The target is a bacterial addiction module toxin of the RelE/StbE family.

Target sequence: MRVFKNSWFQRFAKKEGITDEVLLEAVTRAEQGLIDADLGGGVIKQRIAKQGKGKSSGYRSIIIFKKGDKAFFVFGFPKNQRQNISEEELAAFKKLAKEVFKLSDELIVAAIANGTWIEVSIDE

Starting minibinder sequence: MKELEEIYEESLKLSPENRIKMVFLIEMANVYRIANGEDSPEVREILEKIRALRREIAAEEAQ

All structures here were modeled, and every effect on binding is a prediction rather than a measurement.

The first step made two mutations in the binder's second helix, F24R and I34L. F24 had rested on the target's A92 and L96, and I34 on its L107, A111 and T116. The variant was expected to bind far less tightly than the starting design, which remained the template, the best design so far. No reliable pose emerged, so neither mutation could be singled out.

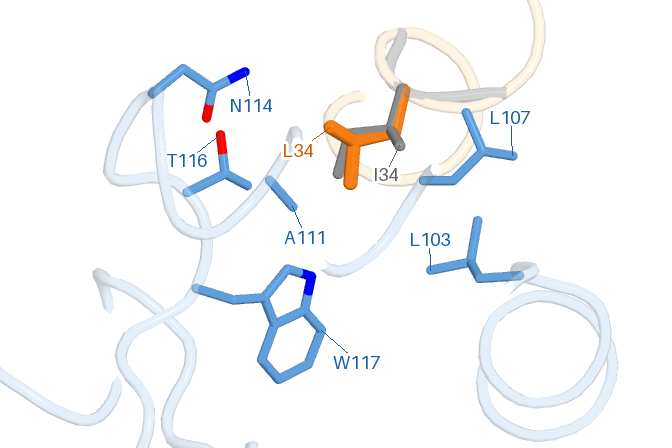
I34L overlaid on the earlier pose near target L103, L107, A111 and T116, with the old side chain gray, the new one orange and target residues blue. Each close-up shows one of several predicted models, with close polar atoms joined by dashes; the text goes by what most predictions agree on, which may be fewer bonds.

Next came R19N with I34M, again on the second helix. R19 had lain against the target's W8 and F75 and hydrogen-bonded to its Q81, while I34 sat in the patch around target L107. The pair's predicted effect was to reduce binding sharply. With no dependable placement for the variant, contacts could not explain why.

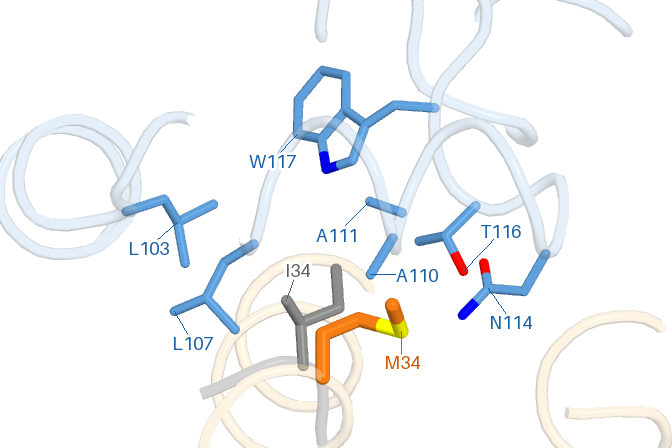
I34M overlaid on the earlier pose, among target L103, L107, A110, A111 and T116.

R19N was then paired with E17H, at a position that only grazed the target's R82 and E89. According to the prediction, this variant bound worse than the template. N19 kept target F75 and the hydrogen bond to Q81 but no longer reached W8. Asparagine may be too short to cover that ring as arginine's long stem did, though E17H could also have contributed.

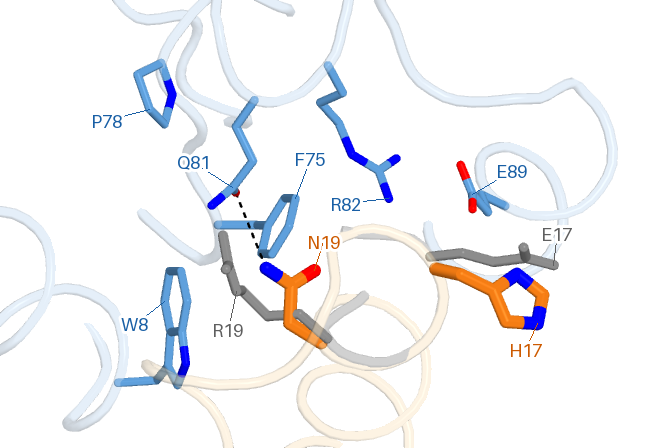
R19N and E17H with target W8, F75, Q81, R82 and E89.

The fourth step combined M28L and I34F. M28 had touched the target's K95, L96 and E99, beside the patch that held I34. The variant was expected to bind less tightly than the template. It adopted a different pose, with F34 against target F75, E89, A92 and F93, and L28 just brushing target N6, S7 and W8. The bulky ring may have been easier to house at this other site.

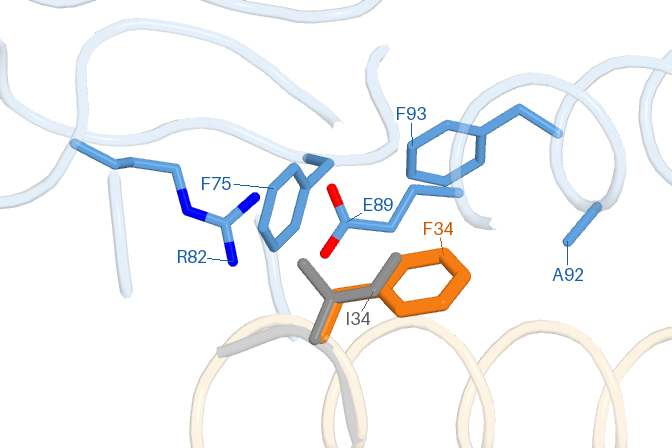
I34F near target F75, R82, E89, A92 and F93, with the old binder overlaid on the new pose.

E27T was tested alone. From the middle of the second helix, E27 had hydrogen-bonded to the target's N6 and leaned on its V74 and L96. The computed effect was a large drop in binding, with no convincing pose. In this background, the shorter threonine may have left the helix too little support.

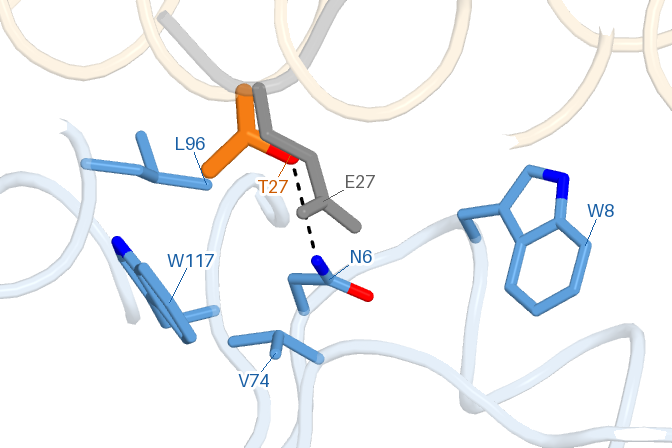
E27T with target N6, W8, V74, L96 and W117.

Y8W, E27F, V31G and R33T followed together. Besides E27's link to target N6, these involved Y8's packing on target W8 and R11, V31's contact with target E99, and R33's hydrogen bond to target T116. The prediction had this variant binding far worse than the template. It could not be placed reliably. Glycine tends to destabilize helices and phenylalanine cannot replace glutamate's hydrogen bond, but neither effect was isolated.

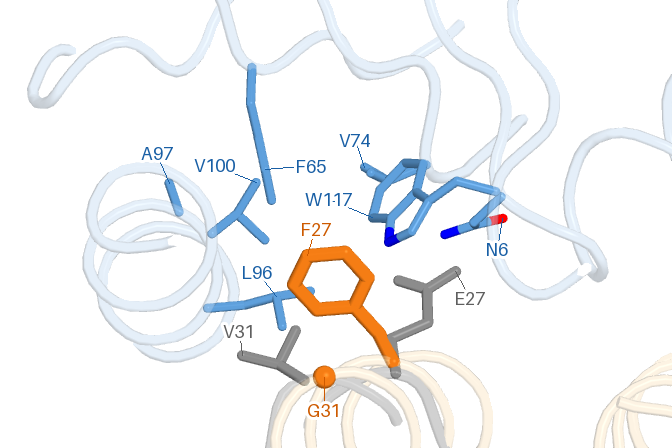
E27F and V31G overlaid on the earlier pose, near target N6, V74, L96, V100 and W117.

The seventh step brought back F24R, E27T and I34L and added A35L. The first three positions had faced target A92, N6 and L107 respectively, while A35 scarcely reached target L103 and L107. This variant was expected to bind more tightly, and it became the template with all four mutations.

L35 now lay against the target's E99, K102 and L103, and L34 against its L103, A110 and A111. T27 kept the hydrogen bond to target N6 and touched L96 and W117, while R24 stayed on target A92. The binder's R33 lost its hydrogen bond. Leucine at 35 plausibly filled space that alanine left open, but it was never tested alone. Notably, three mutations from poorly performing variants were accommodated in this combination.

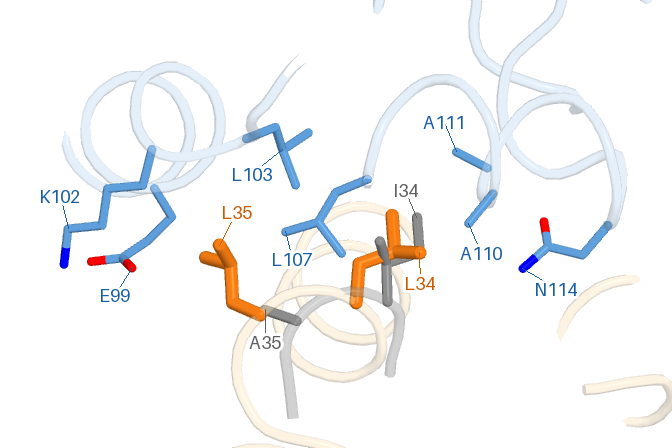
I34L and A35L with target E99, K102, L103, L107, A110 and A111.

I20H and N30T were made on the new template. I20 had nestled among the target's F75, E89 and F93, and N30 had touched its T116. Their predicted effect was to weaken binding greatly. No trustworthy pose resulted, so it is only an inference that polar histidine suited the space between two phenylalanines poorly.

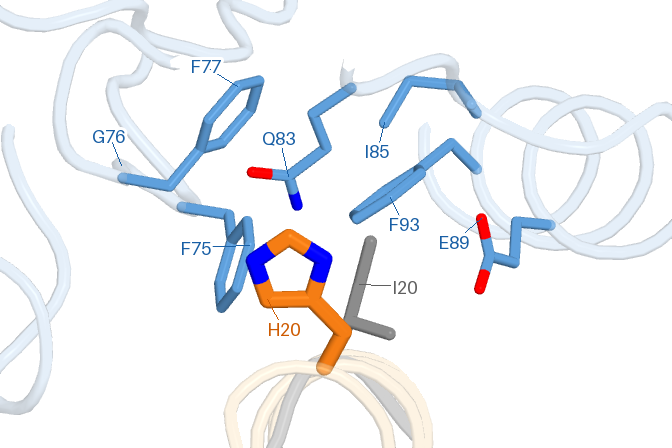
I20H overlaid on the earlier pose, among target F75, Q83, I85, E89 and F93.

The ninth step spanned all three helices with L12K, V31I, L35A and A62E. L12 had touched target W8, V31 target E99 and V100, and L35 the patch around target L103; A62 had no lasting contact. According to the prediction, the variant bound far worse than the template. Its pose was unresolved. Removing two leucines from the interface is a plausible cause, though their effects could not be separated from the rest.

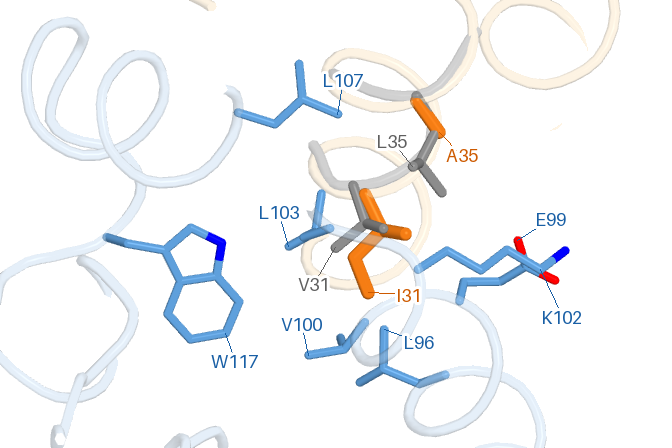
V31I and L35A overlaid on the earlier pose, near target E99, V100, K102 and L103.

L12F then changed just the first-helix leucine that rested on target W8. The variant was expected to bind more tightly than the template, and L12F was carried forward. The new ring reached the target's W8, R11, F12 and K15, and the binder's E9 gained a salt bridge to K15. A broad, flat side chain probably made better use of this surface of aromatic rings and long arginine and lysine stems.

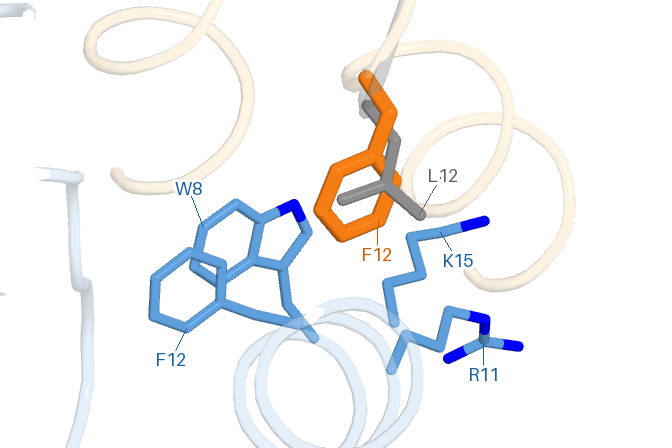
The binder's L12F with target W8, R11, F12 and K15.

I20M and N30K came next, replacing the isoleucine by target F75, E89 and F93 and the asparagine on target T116. Their computed effect was to improve binding, and both joined the template. M20 kept isoleucine's partners and extended to target I62, Q83 and I85, whereas K30 hardly met T116. The binder's R24 gained a salt bridge to target E89, although its R19 lost the hydrogen bond to target Q81. Flexible, nonpolar methionine may have filled the pocket more completely, but no variant separated it from N30K.

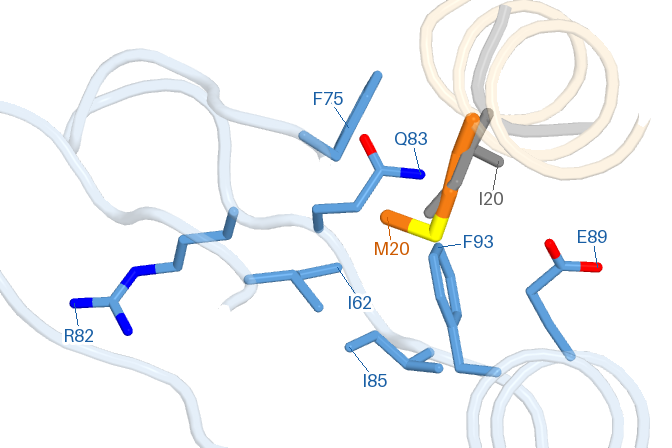
I20M with target I62, F75, Q83, I85, E89 and F93.

The twelfth step, F12H, swapped the binder ring that spanned target W8, R11, F12 and K15. The prediction had it binding worse than the template. H12 hydrogen-bonded to W8 but lost touch with K15, and the salt bridge from binder E9 to K15 disappeared too. The new bond apparently did not make up for a smaller, more polar ring.

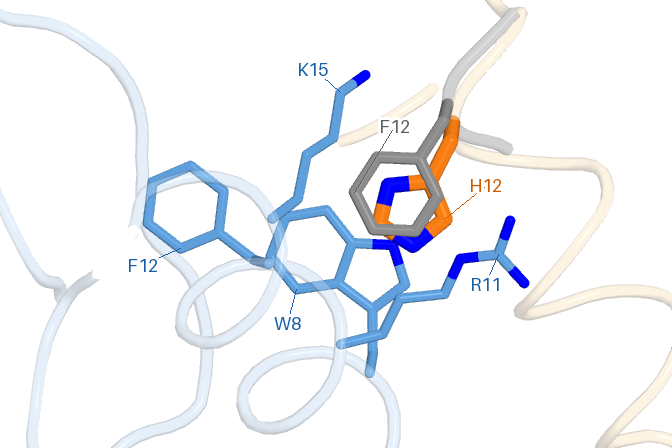
The binder's F12H with target W8, R11, F12 and K15.

I7V, R24M, Y32L and E48A were then tried together. I7 and E48 had no consistent partners, and Y32 touched target E99. R24 lay along target A92 and F93 while pairing with E89. The variant was expected to bind less tightly than the template. L32 still met E99, and M24 kept A92 and F93 but could not form the salt bridge. Losing that charge pair may have mattered, as may the lost contacts of binder M20 with target I62 and binder T27 with target W117.

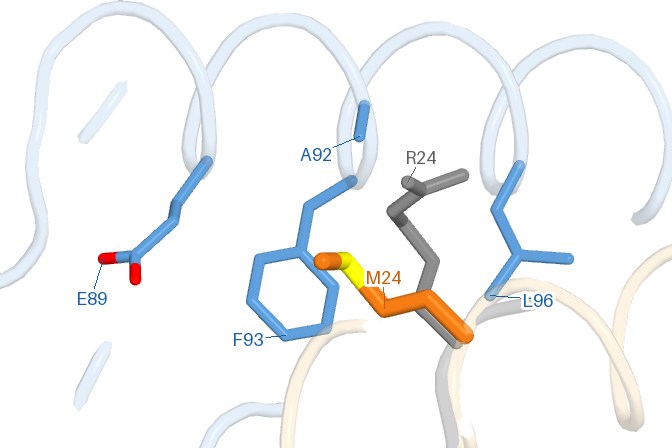
R24M with target E89, A92, F93 and L96.

Another step combined E9S, F12Y, P16A and R24A. E9 had formed salt bridges with target R11 and K15, residues that the binder's F12 also covered. P16 had met target Q81 and Q83, and R24 had paired with target E89. The predicted effect was a steep loss of binding. S9 and Y12 only skimmed the target, A16 kept Q81, and A24 kept only F93. Giving up salt bridges and aromatic packing at once probably explains the size of the drop, without showing what tyrosine alone would do.

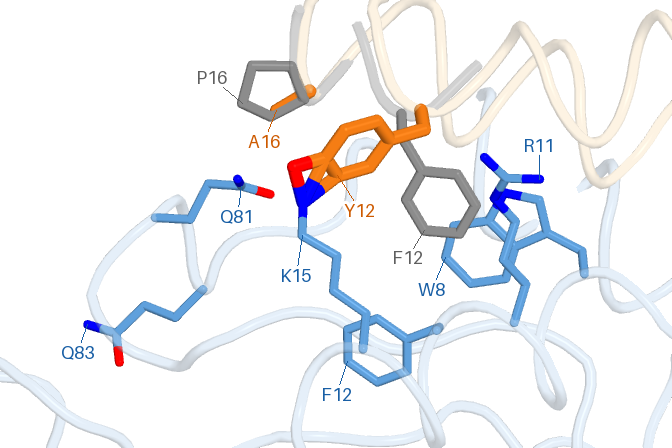
The binder's F12Y and P16A with target W8, R11, F12, K15, Q81 and Q83.

P16T and E17Q altered the start of the second helix. P16 had rested on target Q81 and made a backbone hydrogen bond with target Q83, which E17 only brushed. According to the prediction, the variant bound about as well as the template, which was kept. T16 hydrogen-bonded to Q81 and leaned on Q83, while Q17 made no lasting contact. One set of modest interactions seems to have replaced another.

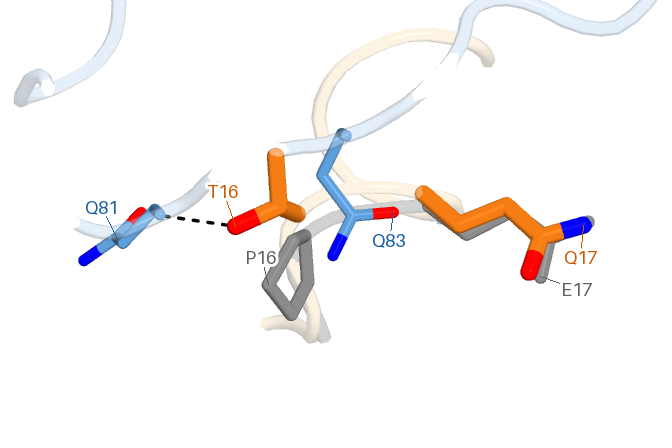
P16T and E17Q with target Q81 and Q83.

R19L replaced the binder arginine lying on target W8 and F75. The variant was expected to bind far less tightly than the template and was set aside. L19 still touched both rings, so its own contacts did not explain the result. Elsewhere, the salt bridges from binder E9 to target K15 and from binder R24 to target E89 vanished, suggesting that arginine helped seat the wider interface.

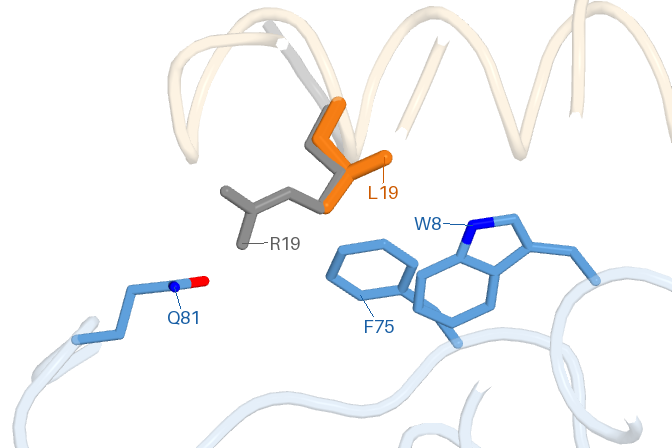
R19L with target W8, F75 and Q81.

The best design overall was therefore the template from the eleventh step, carrying L12F, I20M, F24R, E27T, N30K, I34L and A35L. It was predicted to bind far better than the starting design, with a confidently modeled interface.

Final sequence: MKELEEIYEESFKLSPENRMKMVRLITMAKVYRLLNGEDSPEVREILEKIRALRREIAAEEAQ

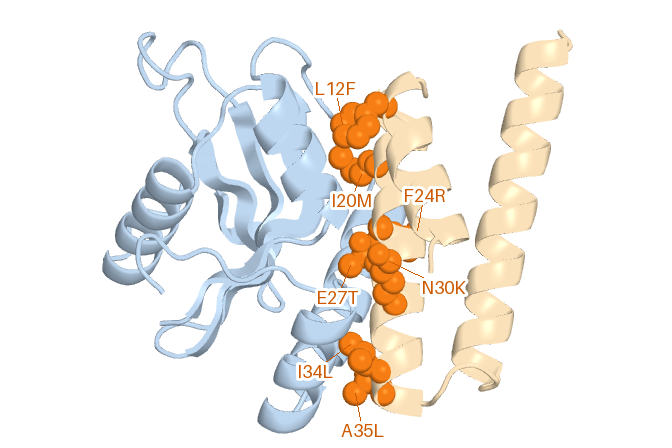
The whole final complex, with the target pale blue, the binder pale orange and side chains that differ from the start shown as orange spheres.

Against this target, the predictions favor a binder that lays its second helix across the nonpolar patches and uses its first to cover the region around target W8. On the binder, they favor phenylalanine at 12 over leucine or histidine, and arginine at 19, which shares target W8 and F75 with V23. The preferred combinations also put a long, flexible nonpolar side chain at 20, in the pocket by target F75 and F93, and leucines at 34 and 35 around target L103. Between these anchors, binder M28, V31 and Y32 cover the stretch around target E99.

The favored polar contacts pair acidic binder residues at 5 and 9 with target R11, with E9 also reaching K15, and arginine at 24 with target E89. Position 27 offers a hydrogen bond to target N6, although threonine was favored there only alongside the mutations at 24, 34 and 35. Binder positions 16 and 17 appear more forgiving. The predictions argue against shortening R19 or putting histidine at 12 and, less certainly because the mutations came in groups, against a polar ring at 20, a bulky ring at 34, or stripping away the salt bridges.